Substitutions in an antibody Fv against Gigasporaceae 11730_t:CDS:1

The target, 11730_t:CDS:1 from Gigasporaceae, possibly one domain of the protein: MRRPLDPVWEHFATTALKSPGHFSAVCKYCNTQFSHGRPNELEVHLAKECEGESIDDEIRSKYFEIAVQRQLSKEKTSSKN

The starting heavy and light variable domains: VH: QVQLVQSGAEVKKPGSSVKVSCKASGGTLSLSVISWVRQAPGQGLEWMGWIFTSSGSTNYAQKFQGRVIITADESSNTAYMELNSLKSEDTAVYYCAKNYYDYGRKKPKLYTWALGIWGQGTMVTVSS VL: DIVLTQTPLSLPVSLGDQASISCRSSQSLLDSSGIAELHWYLQKPGQSPKLLIYKTSNRFSGVPDRFSGSGSGTDFTLKISRVEAEDLGVYFCSQAYLGVPTTFGAGTKLELK

Predicted complex (target, then binder):
Amino acid sequence: MRRPLDPVWEHFATTALKSPGHFSAVCKYCNTQFSHGRPNELEVHLAKECEGESIDDEIRSKYFEIAVQRQLSKEKTSSKN
Amino acid sequence: QVQLVQSGAEVKKPGSSVKVSCKASGGTLSLSVISWVRQAPGQGLEWMGWIFTSSGSTNYAQKFQGRVIITADESSNTAYMELNSLKSEDTAVYYCAKNYYDYGRKKPKLYTWALGIWGQGTMVTVSS
Amino acid sequence: DIVLTQTPLSLPVSLGDQASISCRSSQSLLDSSGIAELHWYLQKPGQSPKLLIYKTSNRFSGVPDRFSGSGSGTDFTLKISRVEAEDLGVYFCSQAYLGVPTTFGAGTKLELK
């Protein structure tokens, strides 16, 4: 059984990799390929990098906010050092 | 094009609070990031915080954490910044600004943290 | 926090001169795609700041092509190929790595000699 995918994966064509829980991804909007997709990387792609003309403002804005919140959570965890 | 129009100048006593408004006209505040930046007389620019207007999520500069409240009301197309426990050091011009989307003819829409549209500024003077 | 150091703090020029303003970051500003959220603003006396250059080298709408930005991960430059009277004022660099915290350089005053 695999874990539920983050919502970001709905924007990508995915292929399960040999390692469980790992996926390759192709962006549905611009065809950018990710040989080992990671949710935060895919979120940043939709937010700031995707050059696809079919991505709408609502999707880009949503993932911009998600990417920011994920990075803020990561920085809190690492600041314990 | 969107314009940001801020409320008028205020004179406040130490220990009081101020709430500055920032109304968008000629467009919507929805799906925006609004930042608040202040500038003390003769000084540089100091970022205070931002809000994602559609979700209401905020982040504040550490210096202002606990004293600043940034809100947005999409129905009135207005963002607000409230600064509490005012000190004389809070005397400044307060700006609201909207982040820029890079929407060129040959480029896709790209979010950036650059502040593309600025309000006219609101002078807040804190004096006894 | 990321510190931005601008040099010079004052830059006297004659009209028609080339001007160059430096902004140095205490740490790399590059994101995962190799792009830095390093921006430049001009503030004229009595006015709000106005965006000139975003993401290191992109001119904002309506900004003349005599303005150019360049940089690496820590060292950034704004150039004006031929200074005009309307270019006078205070230039600020700003970094916004993921928007938190956003910081500004101290400013460079471009003024007539």

The site was largely helical. Target Phe64 and Val68 formed a hydrophobic patch amid charged and polar residues, including Lys48, Glu49, Arg60, Ser61 and Glu65. Antibody residues are labelled heavy or light and numbered sequentially along each chain; unlabelled residues belong to the target. All structures and binding effects here, however believable, were computed and never measured. Each mutant was compared with the template, the best design up to that point.

The first mutant changed heavy Tyr101 to Arg in CDR-H3, where the tyrosine only grazed Ser61. It came out ahead in the prediction and became the template. The arginine formed a salt bridge with Asp57, which probably outweighed its closeness to the positive Arg60. Light Ser33 also gained a hydrogen bond to Glu49.

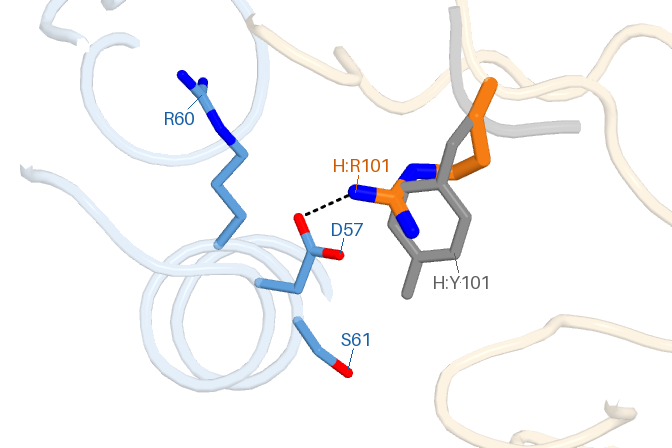
Heavy Tyr101 to Arg near Asp57, Arg60 and Ser61, with the old side chain gray, the new one orange and target residues blue. Each close-up shows one of several predicted models, with close polar atoms joined by dashes; the discussion ignores those that don't recur across predictions.

Heavy Pro108 to Ala altered a residue of the same loop that rested against Glu51. The modelled interface improved, and the substitution was kept. Alanine preserved that contact and added a backbone hydrogen bond to Arg60, perhaps because the loop could settle differently without the proline ring.

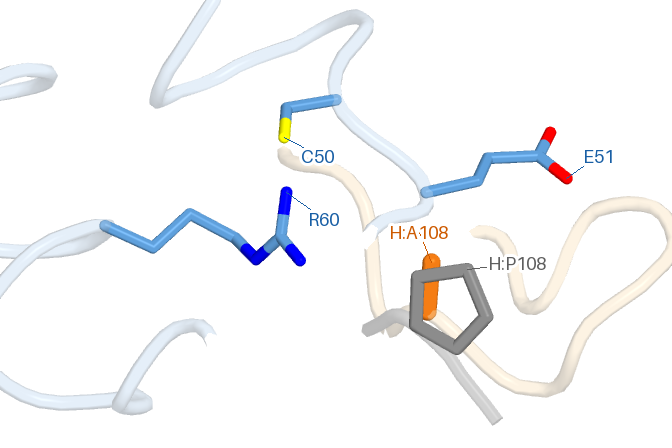
Heavy Pro108 to Ala beside Cys50, Glu51 and Arg60.

In CDR-L1, light Ser32 to Arg lengthened a side chain that brushed Glu41 and Val44. The score was essentially unchanged, so the template stayed. A new salt bridge to Glu41 may have been offset by repulsion from nearby Arg38.

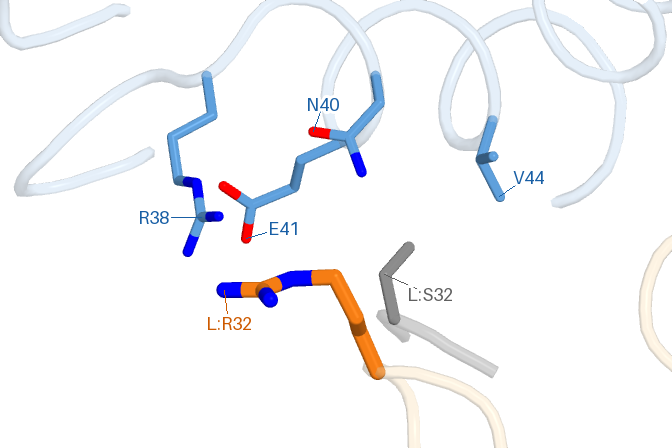
Light Ser32 to Arg with Arg38, Glu41 and Val44.

Heavy Phe52 to Asn replaced a CDR-H2 ring that lay against Phe64, Glu65 and Val68. This mutant was far less likely to bind, by the model, and had no reliable placement on the target. A small polar amide was presumably poor cover for the hydrophobic patch.

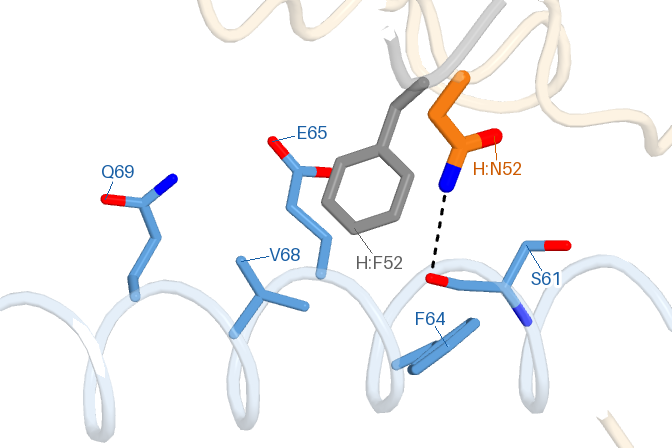
Heavy Phe52 to Asn facing Phe64, Glu65 and Val68.

Light Ile35, at the fringe of Glu49, was changed to Asn. The prediction came out level, and the isoleucine was retained. Asparagine made no lasting contact, suggesting that this position contributed little.

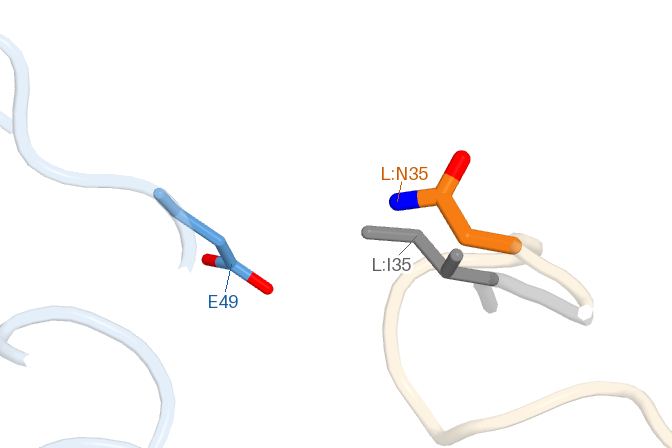
Light Ile35 to Asn near Glu49.

Heavy Phe52 to Gly removed the side chain covering Phe64, Glu65 and Val68 altogether. The result was far inferior by the score. Again no dependable pose emerged, consistent with a need for nonpolar bulk here.

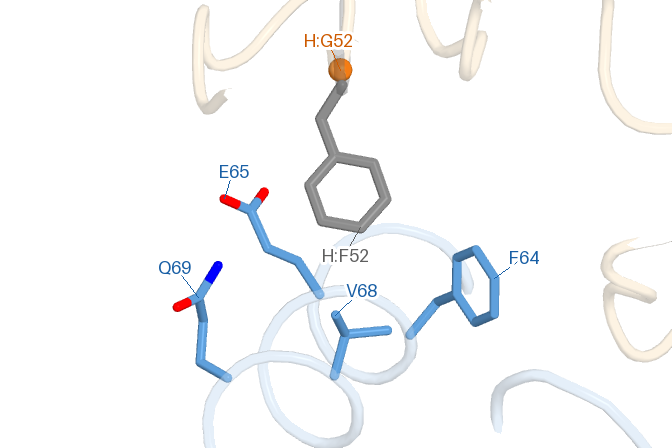
Heavy Phe52 to Gly, laid onto the template's pose, with Phe64, Glu65 and Val68.

Heavy Trp113 of CDR-H3, which also met Phe64 and Val68, was changed to Asn. The substitution was predicted to diminish binding. Asparagine still reached Phe64 but lost Val68, and light Val100 parted from Leu72. The broad indole apparently spanned a surface that the shorter residue could not.

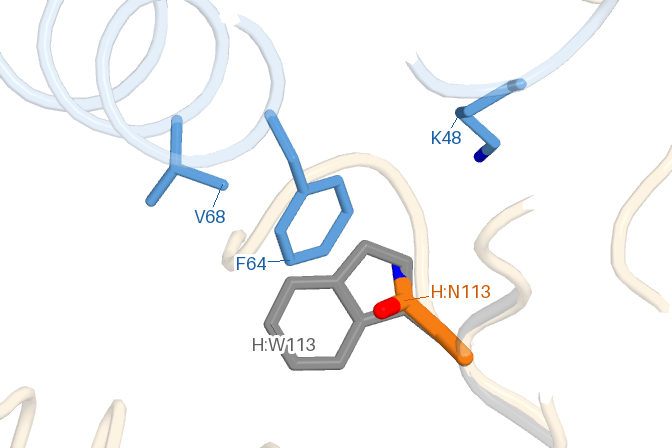
Heavy Trp113 to Asn with Lys48, Phe64 and Val68.

Heavy Leu110 to Asp put a charge where leucine had leaned on Lys48 and Glu49. The modelled interface deteriorated sharply. Aspartate found no stable partner, the pose shifted, heavy Lys106 and heavy Ala108 left Glu51, and the backbone bond to Arg60 was lost. Leucine had probably used the aliphatic stems of the charged residues, whereas a carboxylate would be unwelcome near Glu49 and Glu51.

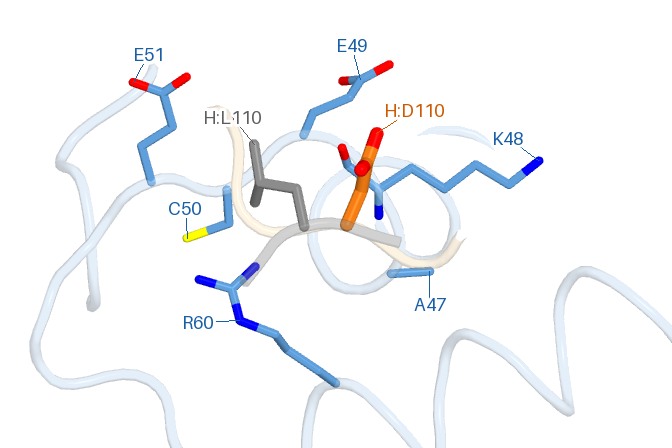
Heavy Leu110 to Asp among Lys48, Glu49, Glu51 and Arg60.

The next mutant combined heavy Ser55 to Gly, heavy Tyr103 to Glu, light Ser32 to Arg and light Tyr97 to Val. Heavy Ser55 had hydrogen-bonded to Glu65, heavy Tyr103 had no regular contact, light Ser32 skimmed Glu41 and Val44, and light Tyr97 touched Gln71. Together they were predicted to boost binding, and all four entered the template.

Light Arg32 now lay against Glu41 and formed a salt bridge with Glu49. Heavy Gly55 only grazed Glu65, but neighbouring heavy Ser57 gained a backbone hydrogen bond to it and packed against both Glu65 and Gln69. Heavy Glu103 and light Val97 made no persistent contacts. A closer fit of CDR-H2 may have helped, but no single substitution could be credited, and the arginine alone had been neutral.

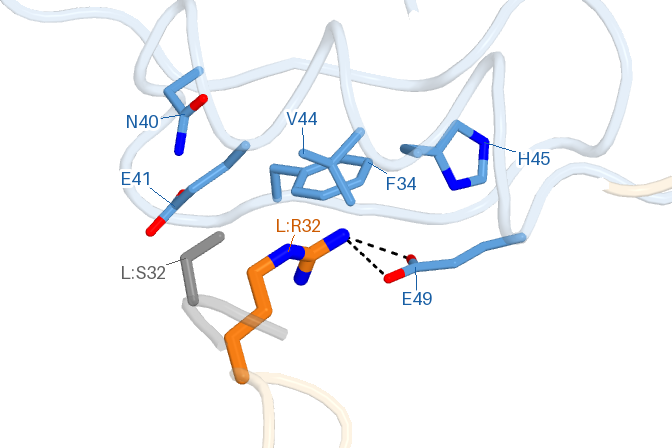
Light Ser32 to Arg with Glu41, Val44 and Glu49.

Heavy Leu110 to Asp was then joined by heavy Tyr111 to Glu, light Arg32 to His and light Val100 to Asn. The leucine had touched Lys48, Glu49 and Glu51. The tyrosine had packed against Ala47, Arg60, Ser61 and Phe64, with a hydrogen bond to Ser61 and a backbone-to-backbone one to Ala47. The arginine had paired with Glu49, and the valine had met Leu72. This mutant fell far behind in the prediction.

Heavy Asp110 scarcely reached Lys48, heavy Glu111 kept only Phe64, and light Asn100 lost Leu72. Light His32 touched Val44 and held Glu49 by a hydrogen bond. The aspartate's earlier showing could account for much of the loss, though the others may have added to it.

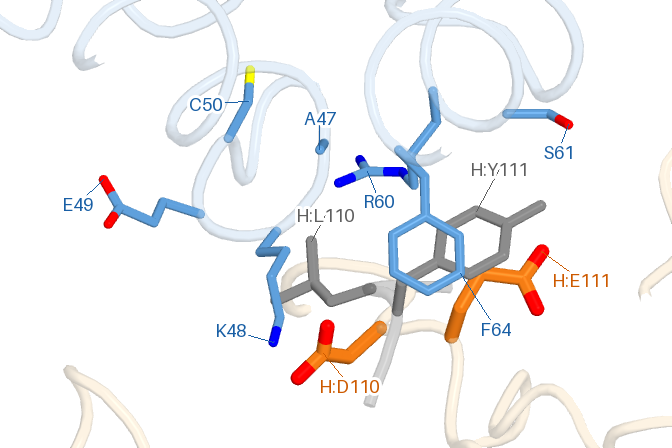
Heavy Tyr111 to Glu and heavy Leu110 to Asp with Ala47, Lys48, Glu49, Arg60, Ser61 and Phe64.

Heavy Tyr111 to Leu, on its own, replaced the residue bonded to Ala47 and Ser61. It was inferior by the score. Leucine still packed against Arg60, Ser61 and Phe64, but both hydrogen bonds and the Ala47 packing disappeared. Hydrophobicity alone seemed insufficient; the ring's reach and its hydroxyl probably mattered too.

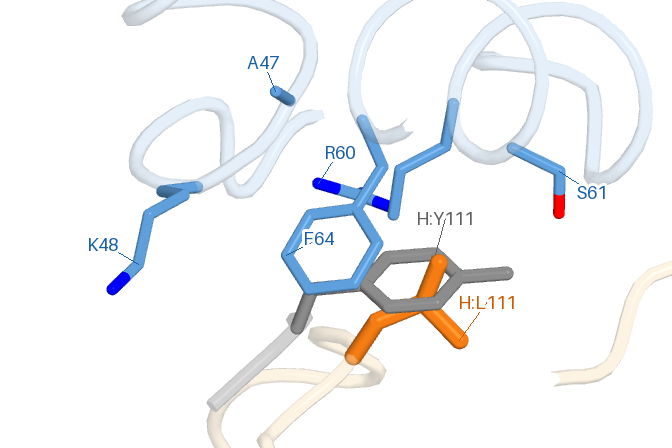
Heavy Tyr111 to Leu with Ala47, Arg60, Ser61 and Phe64.

Another mutant carried heavy Phe52 to Leu, heavy Thr58 to His, heavy Leu110 to Glu and light Arg32 to Tyr. The original residues had, respectively, covered the hydrophobic patch, brushed Gln69, rested on Lys48, Glu49 and Glu51, and bridged to Glu49. By the model, binding became much less likely, and no trustworthy pose was found. Losing the ring and placing another acid at heavy position 110 were plausible causes, but their effects could not be separated.

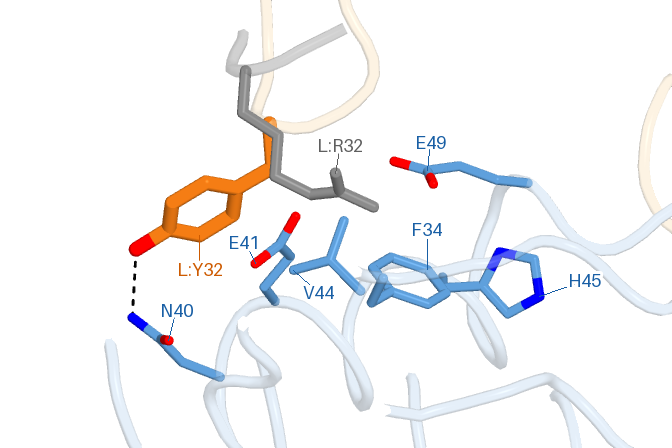
Light Arg32 to Tyr with Glu41, Val44 and Glu49.

Heavy Phe52 to Gly was repeated on the newer template, where the ring still contacted Phe64, Glu65 and Val68. The modelled interface deteriorated greatly. This time a pose was obtained, with glycine barely reaching Glu65. Heavy Val33 gained contact with Phe64 and heavy Ser54 with Ser61 and Glu65, while heavy Tyr111 lost its Ala47 packing and Ser61 hydrogen bond. The neighbours evidently could not stand in for the ring.

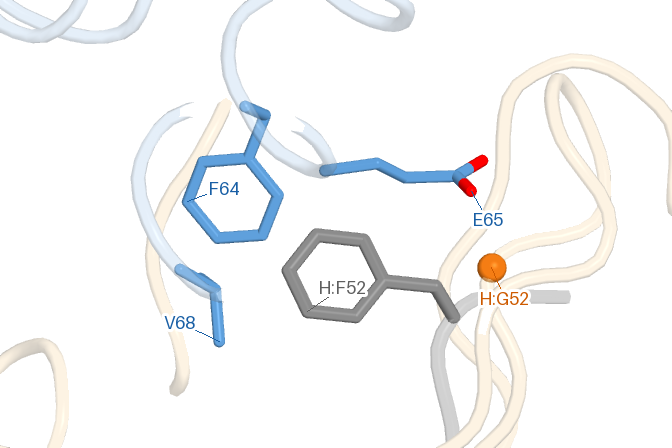
Heavy Phe52 to Gly opposite Phe64, Glu65 and Val68.

Heavy Arg101 to Ser shortened the side chain that paired with Asp57 close to Arg60. It came out behind in the prediction. Serine held no steady contact, and packing was lost between heavy Tyr111 and Ala47 and between light Val100 and Leu72. Since tyrosine had also scored below arginine, the salt bridge was the likely advantage.

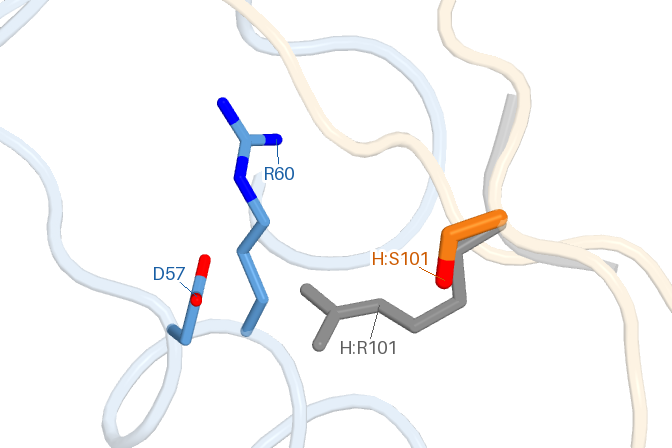
Heavy Arg101 to Ser near Asp57 and Arg60.

Heavy Leu110 to Arg, heavy Tyr111 to Gly, heavy Trp113 to Met and light Leu98 to Ile were made together. The three heavy residues had covered a surface running from Ala47 and Glu51 across to Phe64 and Val68, while light Leu98 touched Gln71. The combination was predicted to diminish binding severely, and the model could not place the antibody with confidence. Stripping so much CDR-H3 packing at once was the probable cause, with individual shares unknown.

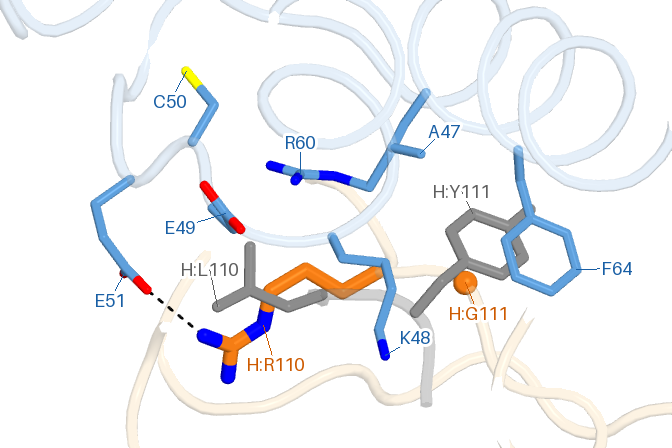
Heavy Leu110 to Arg and heavy Tyr111 to Gly with Ala47, Lys48, Glu49, Glu51, Arg60 and Phe64.

Heavy Phe52 to Ala left a methyl group in place of the ring on Phe64, Glu65 and Val68. The mutant was far inferior by the score and lacked a credible pose. Although nonpolar, alanine was presumably too small.

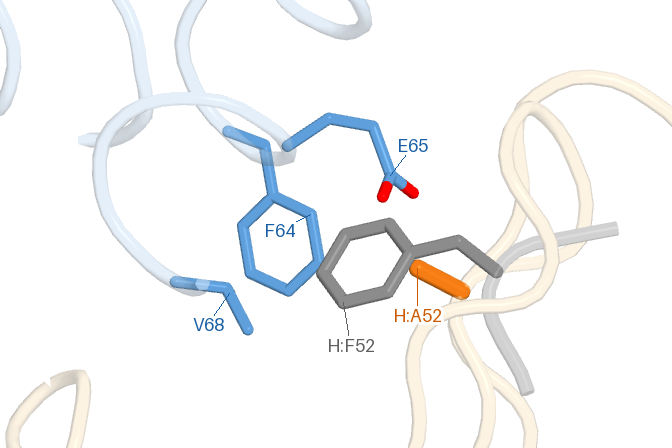
Heavy Phe52 to Ala facing Phe64, Glu65 and Val68.

The best design overall carried heavy Ser55 to Gly, heavy Tyr101 to Arg, heavy Tyr103 to Glu, heavy Pro108 to Ala, light Ser32 to Arg and light Tyr97 to Val. It was far superior to the start by the score, with a confidently modelled interface.

Its sequences: VH: QVQLVQSGAEVKKPGSSVKVSCKASGGTLSLSVISWVRQAPGQGLEWMGWIFTSGGSTNYAQKFQGRVIITADESSNTAYMELNSLKSEDTAVYYCAKNYRDEGRKKAKLYTWALGIWGQGTMVTVSS VL: DIVLTQTPLSLPVSLGDQASISCRSSQSLLDRSGIAELHWYLQKPGQSPKLLIYKTSNRFSGVPDRFSGSGSGTDFTLKISRVEAEDLGVYFCSQAVLGVPTTFGAGTKLELK

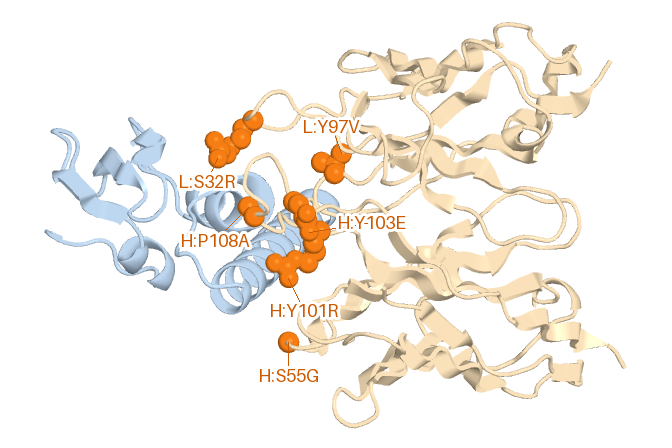
The final complex, with the target pale blue, the antibody pale orange and side chains that differ from the start as orange spheres.

The predictions favored large aromatic side chains over Phe64 and Val68, above all heavy Phe52, supported by heavy Trp113. They preferred tyrosine at heavy 111, bonded to Ala47 and Ser61, and leucine at heavy 110 against Lys48, Glu49 and Glu51. Around this core they favored arginine at heavy 101 to pair with Asp57, and alanine over proline at heavy 108. Light Arg32 and heavy Gly55 were supported only as part of a combination, and light position 35 tolerated a polar replacement. The changes to avoid, by the model, were small or polar replacements for the central aromatics, an acid at heavy 110, and loss of the salt bridge to Asp57.